The starting design was an antibody Fv, with heavy-chain (HC) and light-chain (LC) variable domains, set against a largely helical face of a DUF1902 domain-containing protein from Paracoccus.

Target: MSEAPIVVKVGWDGGAGVWVATSDDVRGLAVEADDFAKLNEKVKLALYDLIELNGFPHKGDEIPLNLVKEDTLSFAECA

Starting design: VH: EVQLVESGGGLVQPGGSLRLSCAASEISFRKNILRWVRQAPGKGLEWVSDILQSGVSWYADSVKGRFSISRDNSKNTMYLQMSDLRAEDTAVYYCARGTREAPFAMAVWGQGTTVTVSS VL: DIQMTQSPASLSASVGDRVTISCQASQDILLFLNWYQHKPGRAPKLLIFDASNLYTGVPSRFSGSGSGTHFTLTISSLQPEDIATYYCLQEGGTPHTFGGGTKVEIK

A model of the two together, with the target as the first chain:
Amino acid sequence: MSEAPIVVKVGWDGGAGVWVATSDDVRGLAVEADDFAKLNEKVKLALYDLIELNGFPHKGDEIPLNLVKEDTLSFAECA
Amino acid sequence: EVQLVESGGGLVQPGGSLRLSCAASEISFRKNILRWVRQAPGKGLEWVSDILQSGVSWYADSVKGRFSISRDNSKNTMYLQMSDLRAEDTAVYYCARGTREAPFAMAVWGQGTTVTVSS
Amino acid sequence: DIQMTQSPASLSASVGDRVTISCQASQDILLFLNWYQHKPGRAPKLLIFDASNLYTGVPSRFSGSGSGTHFTLTISSLQPEDIATYYCLQEGGTPHTFGGGTKVEIK
Repeated sequence: MSEAPIVVKVGWDGGAGVWVATSDDVRGLAVEADDFAKLNEKVKLALYDLIELNGFPHKGDEIPLNLVKEDTLSFAECA
Repeated sequence: EVQLVESGGGLVQPGGSLRLSCAASEISFRKNILRWVRQAPGKGLEWVSDILQSGVSWYADSVKGRFSISRDNSKNTMYLQMSDLRAEDTAVYYCARGTREAPFAMAVWGQGTTVTVSS
Repeated sequence: DIQMTQSPASLSASVGDRVTISCQASQDILLFLNWYQHKPGRAPKLLIFDASNLYTGVPSRFSGSGSGTHFTLTISSLQPEDIATYYCLQEGGTPHTFGGGTKVEIK
């Protein structure tokens, strides 16, 4: 049914000092960590559980996963 | 029927600690999202924390940094370690879980355990 | 955080009346809203999950509808055993948030 990768959106929350990961493809994925490597591990742990809870279809032993990282460049230099 | 049973409530002073337990009598917690919900006297229900099979967990802002949820899947038991307790943490604490029909809802509830934080 | 505004805060109706309770979310939560019944001295009870699905064992006089930001719980014919406080809970975002509750009484 779904052959496309699971898309996980990753962003930095400067106010909280953490990386945040969410997904429109997998209900319930909303994790954070102060380190990207920790975030990536936490995403995979959560996905194993959430894929089963969502009844997410998959044919093989692997599901493609895209982590999409967005960042912002600031130009506030005139102070 | 299968029920969740909370325990560990009691009277504690502000700044103190308490650990709540939630045990299933005859059914594995396996693959259920396990949850804590509380109700302070005269107030509505408040979600406190969730934990997945893997240990990934979430907390309400009001308890983040003070409460820690954990689970022991081999004992069908979930825990809520509460630290730095405050008067506003006084409540009945319920544990709850989903079912196969409603995995993201709270279809199975315990009867609650009372925590009183008072000088 | 997603704010849930539940109305009315209380209501009084006669046995047999149609009762409607609403919840409004501060942002789109799709269908991820559940309804609970809570009687004093008892555990809460799931009525409706994911906006409109009647949980097995719940009387068919209960129904739910809505999506996005506006949701309703309807009791088609109020019964004496339906005296309780009703809560909506959004699970479209973390932290999950309950509505303020609706206390239902019989006249």

Residues were numbered sequentially along each chain. Every structure and every verdict on binding came from prediction, not measurement.

In CDR-H2, HC Leu52 lay against target Ala46, Asp49 and Leu50, HC Gln53 and Ser54 hydrogen-bonded to target Asp49, HC Val56 met target Lys42 and Ala46, and HC Trp58 reached target Ala30. HC Ile33 rested on target Leu53, while HC Phe104 of CDR-H3 contacted target Arg27, Leu50, Leu53 and Asn54. LC Phe32 also leaned on that arginine. Salt bridges joined HC Lys31 to target Glu52, framework HC Lys64 to target Glu32, and LC Asp50 to target Arg27.

Each trial modified the best design so far, called the reference, and was compared with it.

## Trial 1: HC 52 and 104

HC L52T/F104W was predicted to be damaging and was discarded. Both original side chains had touched target Leu50, but the variant could not be placed reliably. Threonine may have offered too little nonpolar surface, or tryptophan too much bulk.

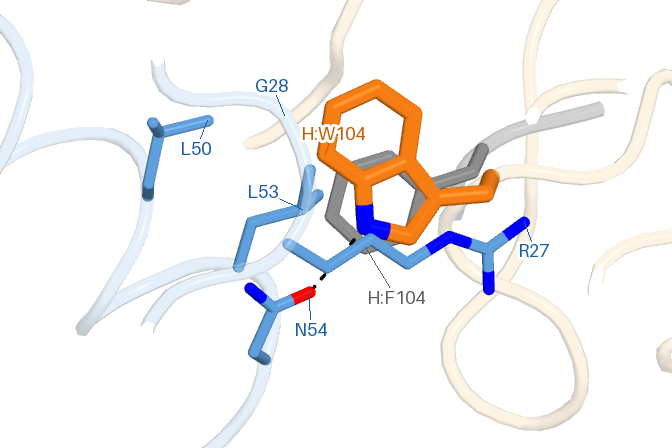
HC F104W, with the old side chain in gray, the new in orange, and target Arg27, Gly28, Leu50, Leu53 and Asn54 in blue. Dashes in these pictures mark polar contacts in a single prediction; a bond that most other predictions lack is treated as absent in the text.

## Trial 2: HC 54 and LC 32

The predicted effect of HC S54N/LC F32G was strongly negative. HC Ser54 had touched target Leu45 and hydrogen-bonded to target Asp49, and glycine removed the LC ring beside target Arg27. No dependable binding geometry emerged, and neither substitution could be blamed alone.

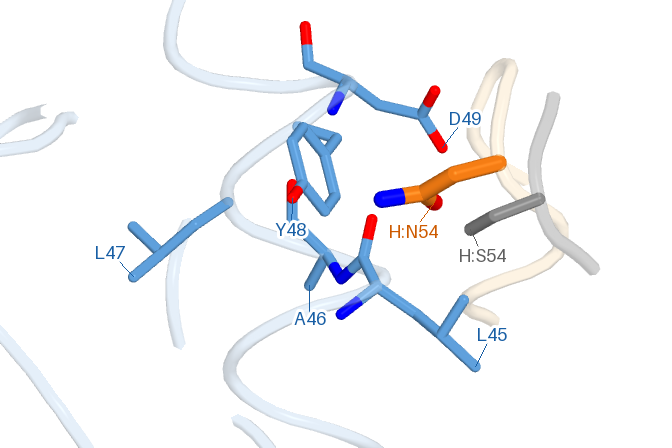
HC S54N, overlaid on the earlier design's pose, with target Leu45 through Asp49.

## Trial 3: HC 53 and 58

HC Q53P/W58G was predicted to be advantageous, and both substitutions entered the reference. HC Pro53 rested against target Asp49 in place of glutamine's backbone hydrogen bond. HC Gly58 gave up tryptophan's packing and hydrogen bond at target Ala30. These losses did not explain the gain, although proline may have steadied the loop.

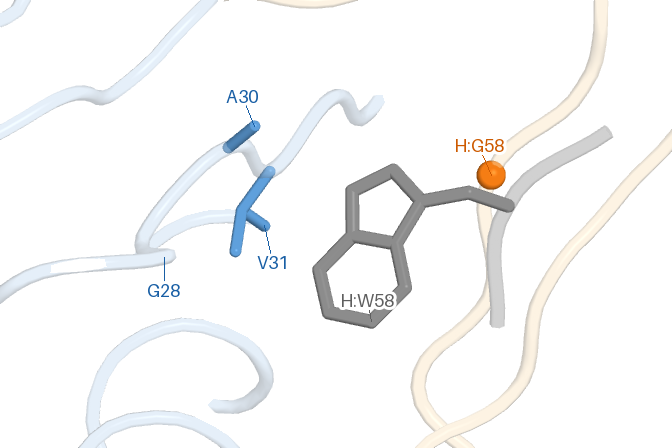
HC W58G near target Gly28, Ala30 and Val31.

## Trial 4: HC 100 and 102

HC R100D/A102S was predicted to stabilize the complex and was carried forward. Neither CDR-H3 position made a persistent target contact before or after. The benefit was presumably indirect, perhaps through loop shape or overall charge.

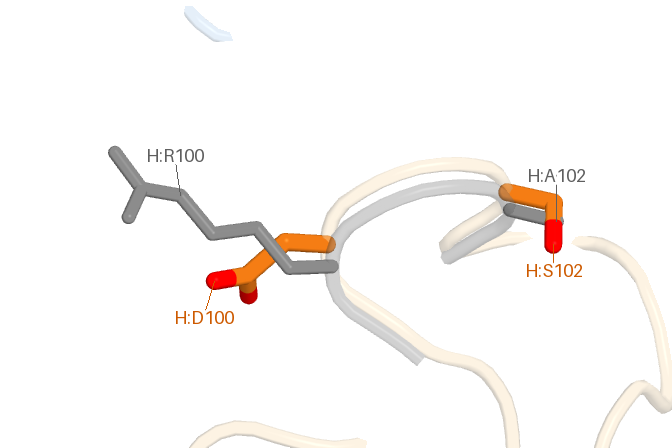
HC R100D/A102S, with no target residue near enough to draw.

## Trial 5: HC 54 and 103

HC S54D/P103N was predicted to be severely damaging. The variant had no trustworthy placement. Aspartate would have put a negative charge beside target Asp49, serine's hydrogen-bond partner, making repulsion plausible. HC Pro103 had only grazed target Leu53, but its replacement could also have loosened CDR-H3.

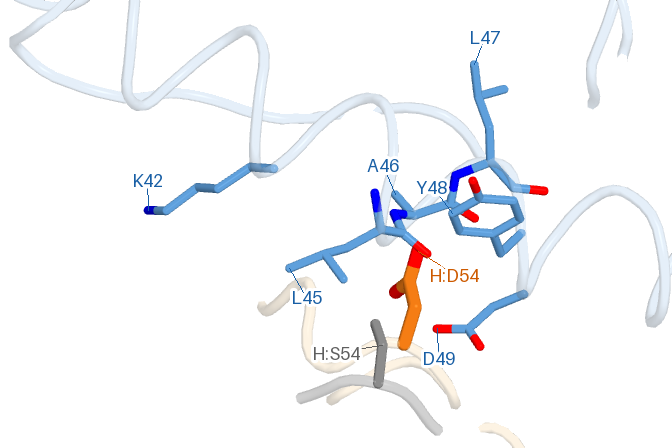
HC S54D, overlaid on the earlier design's pose, with target Lys42 and Leu45 through Asp49.

## Trial 6: HC 54

For HC S54R alone, the predicted effect was positive, and the variant became the reference. Arginine kept the backbone hydrogen bond to target Asp49 and replaced serine's side-chain hydrogen bond with a salt bridge. Its packing extended from target Leu45 to Tyr48 and Asp49, and HC Val56 recovered its starting contact with target Lys42. A long side chain with a positive tip appeared to suit this mixed nonpolar and acidic surface.

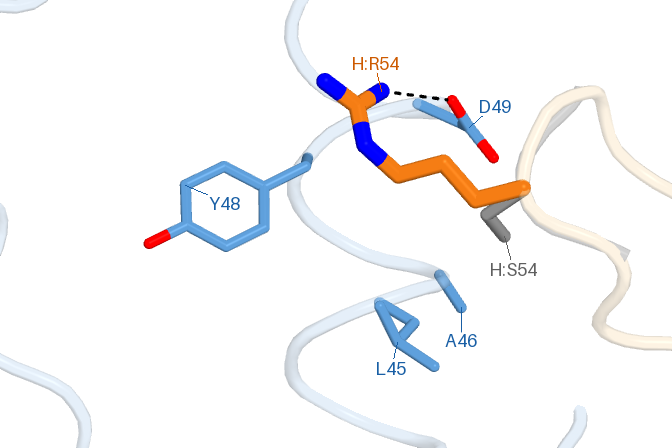
HC S54R with target Leu45, Ala46, Tyr48 and Asp49.

## Trial 7: HC 54

HC R54M was predicted to destabilize the complex, so arginine stayed. Methionine preserved the packing against target Leu45, Tyr48 and Asp49, as well as the backbone hydrogen bond, but lost the salt bridge. This comparison suggested that arginine's charge contributed beyond its length.

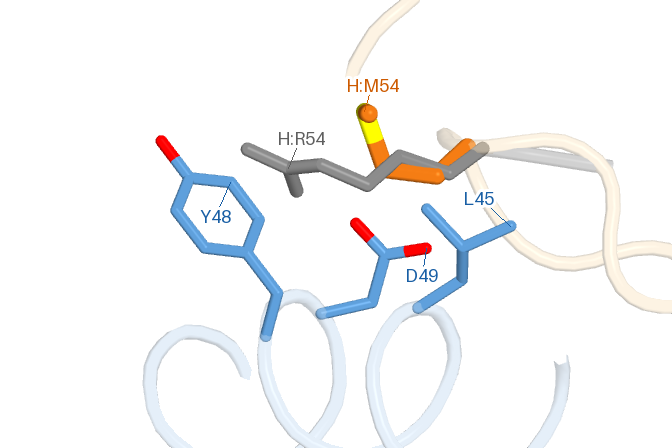
HC R54M beside target Leu45, Tyr48 and Asp49.

## Trial 8: HC 52 and LC 32

HC L52Y/LC F32S had a strongly negative predicted effect. HC Tyr52 retained leucine's partners and added a hydrogen bond to the backbone of target Gly28, whereas LC Ser32 scarcely reached target Arg27. Elsewhere, HC Arg54 formed a salt bridge with target Glu52, LC Leu30 met target Asp24, and LC Thr94 met target Val31. Crowding by tyrosine or loss of the LC ring may have outweighed these additions.

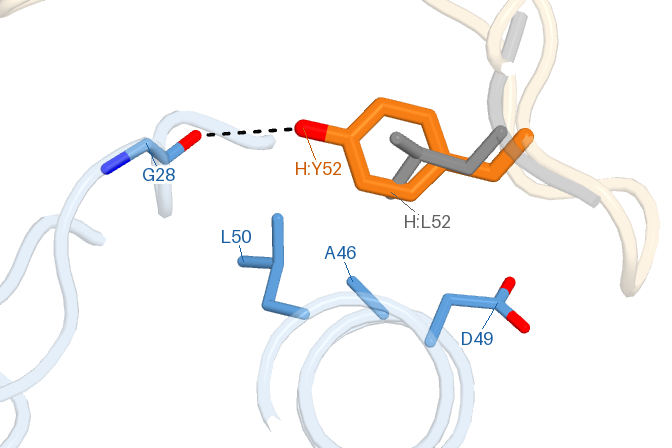
HC L52Y with target Gly28, Ala46, Asp49 and Leu50.

## Trial 9: LC 32 and 50

LC F32Y/D50Q was predicted to be damaging. LC Tyr32 still lay against target Arg27, but LC Gln50 only brushed the arginine with which aspartate had formed a salt bridge. Losing that charge pair was the likelier cause, although the substitutions were not tested separately.

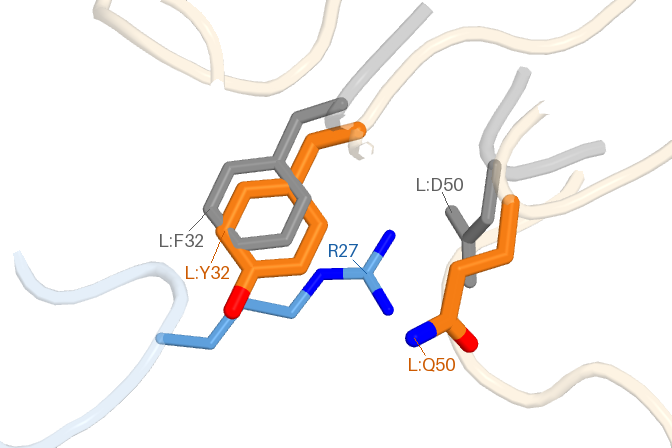
LC F32Y/D50Q around target Arg27.

## Trial 10: HC 52 and LC 94

The predicted effect of HC L52I/LC T94H was negative. HC Ile52 kept target Ala46 and Asp49 but lost Leu50, and HC Val56 lost its contact with target Leu45. LC His94 settled against target Ala30, which threonine had hardly reached. Isoleucine branches closer to the backbone than leucine and may have fitted the helix less well.

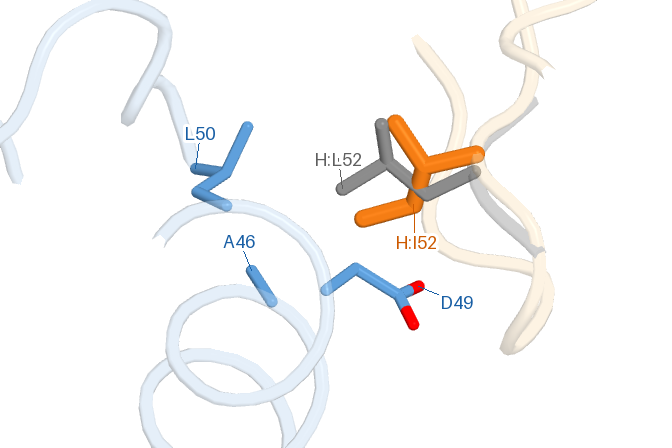
HC L52I beside target Ala46, Asp49 and Leu50.

## Trial 11: LC 50 and 94

LC D50G/T94N was predicted to destabilize the complex greatly. Glycine abolished the salt bridge to target Arg27, while LC Asn94 gained packing against target Ala30 and a hydrogen bond to its backbone. As in trial 9, removing the aspartate accompanied a setback, which the new contacts apparently could not offset.

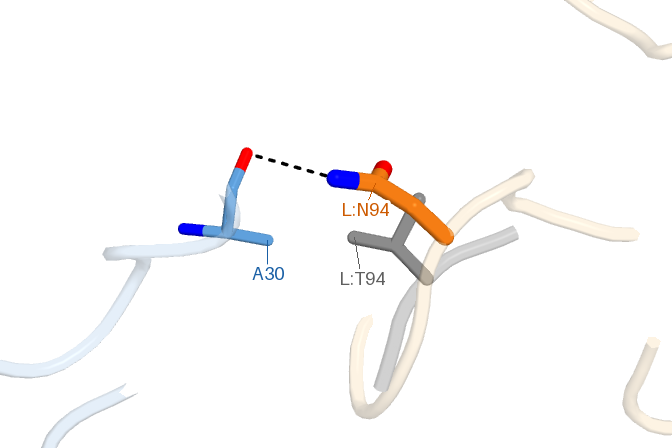
LC T94N next to target Ala30.

## Trial 12: HC 53 and 104

HC P53S/F104Y was predicted to be damaging. HC Ser53 exchanged proline's packing for a backbone hydrogen bond to target Asp49. HC Tyr104 hydrogen-bonded to target Asn54 and the backbone of target Arg27, but lost target Leu53. Both positions thus traded packing for hydrogen bonds, which may have gained little because polar groups must first shed water.

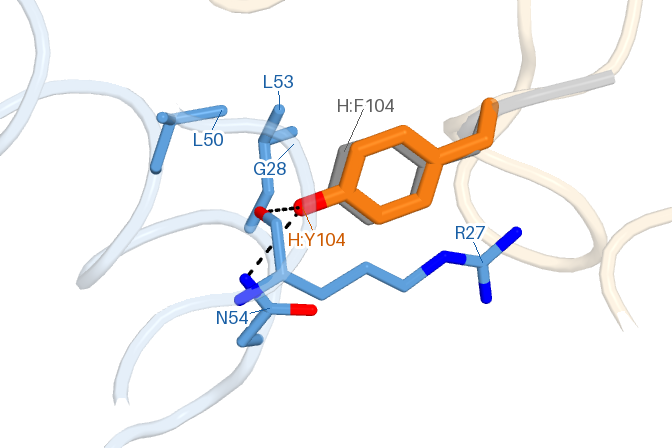
HC F104Y among target Arg27, Gly28, Leu50, Leu53 and Asn54.

## Trial 13: HC 52 and LC 32

With HC L52Y/LC F32N, the predicted effect was strongly negative. HC Tyr52 again reached the backbone of target Gly28, and LC Asn32 replaced ring packing with a hydrogen bond to target Arg27. LC Asp50 gained packing on that arginine, HC Arg54 bridged to target Glu52, and LC Thr94 touched target Val31. The resemblance to trial 8 implicated the tyrosine, the missing LC ring, or both.

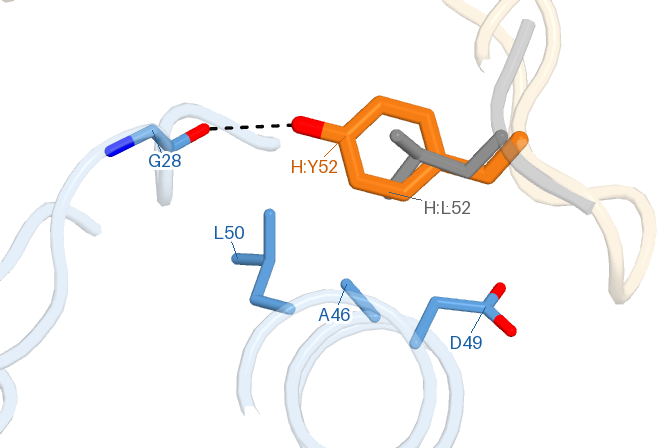
HC L52Y near target Gly28, Ala46, Asp49 and Leu50.

## Trial 14: HC 104 and LC 32

HC F104Y/LC F32V was predicted to destabilize the complex. HC Tyr104 made the same hydrogen bonds as in trial 12 and again lost target Leu53, while the smaller LC Val32 stayed against target Arg27. The recurrence suggested that the leucine contact mattered, although tyrosine was never tested alone.

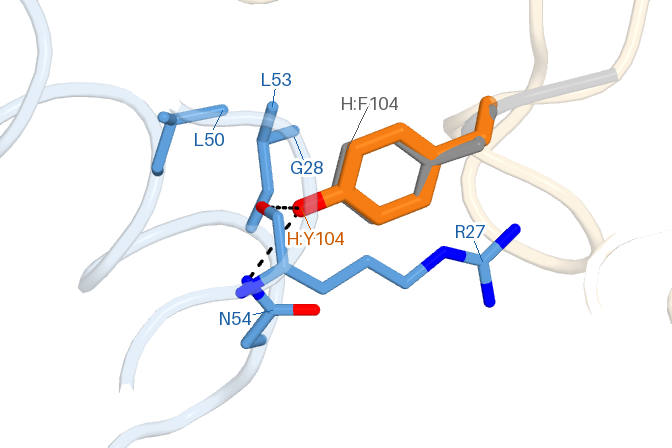
HC F104Y with target Arg27, Gly28, Leu50, Leu53 and Asn54.

## Trial 15: HC 52 and LC 94

HC L52R/LC T94D was predicted to be highly damaging. The variant's position on the target was uncertain. Despite the nearby target Asp49, arginine may have been too long and polar for leucine's place against target Ala46 and Leu50. Aspartate also added a charge where LC Thr94 had skimmed target Ala30.

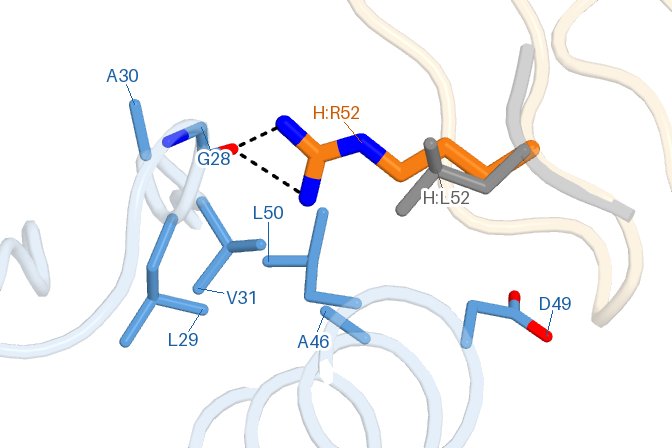
HC L52R with target Gly28 through Val31, Ala46, Asp49 and Leu50.

## Trial 16: HC 31

The predicted effect of HC K31M was negative, and lysine was retained. Methionine lost the salt bridge to target Glu52 and made only glancing contact with target Leu53. As a single substitution, it pointed to the value of positive charge at this CDR-H1 position.

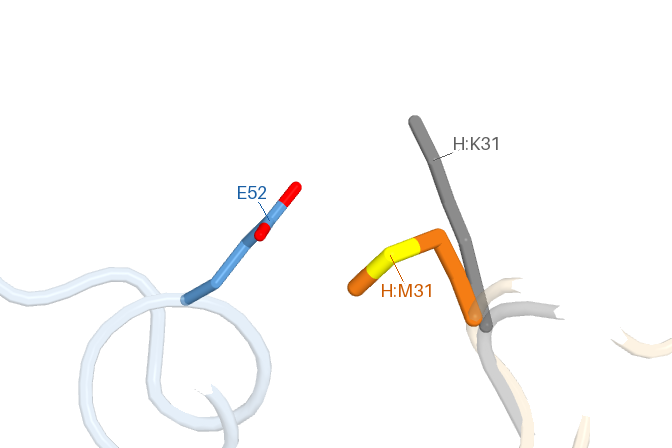
HC K31M beside target Glu52.

## The resulting design

The best design was the reference established in trial 6. It carried HC Q53P/S54R/W58G/R100D/A102S and was predicted to form a far more favorable complex than the starting design, with a confidently modelled interface.

Final design: VH: EVQLVESGGGLVQPGGSLRLSCAASEISFRKNILRWVRQAPGKGLEWVSDILPRGVSGYADSVKGRFSISRDNSKNTMYLQMSDLRAEDTAVYYCARGTDESPFAMAVWGQGTTVTVSS VL: DIQMTQSPASLSASVGDRVTISCQASQDILLFLNWYQHKPGRAPKLLIFDASNLYTGVPSRFSGSGSGTHFTLTISSLQPEDIATYYCLQEGGTPHTFGGGTKVEIK

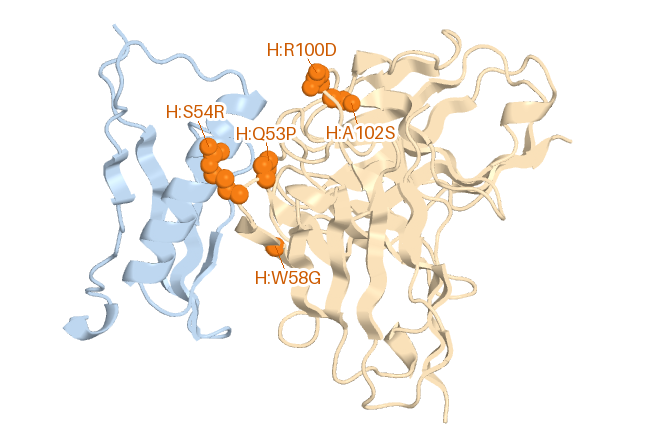
The whole final complex, with the target in pale blue, the binder in pale orange, and side chains that differ from the start as orange spheres.

The predictions favored nonpolar packing surrounded by complementary charges. HC Leu52 and Phe104 covered the area around target Leu50, supported by HC Ile33 and Pro103 on target Leu53 and HC Val56 on target Lys42, Leu45 and Ala46. Single substitutions gave the clearest support to two positive side chains, HC Arg54 facing target Asp49 and HC Lys31 facing target Glu52. Paired substitutions suggested that target Arg27 was best served by acidic LC Asp50 and aromatic LC Phe32. HC Pro53/Gly58 and HC Asp100/Ser102 were favored as pairs, and the bridge from HC Lys64 to target Glu32 went untested.

The predictions disfavored removing the tested salt bridges. They also went against variants that reshaped HC Leu52, enlarged HC Phe104, or placed asparagine or aspartate at HC 54, although each carried a second substitution. Overall, they favored keeping close packing and charge pairs over exchanging them for extra hydrogen bonds.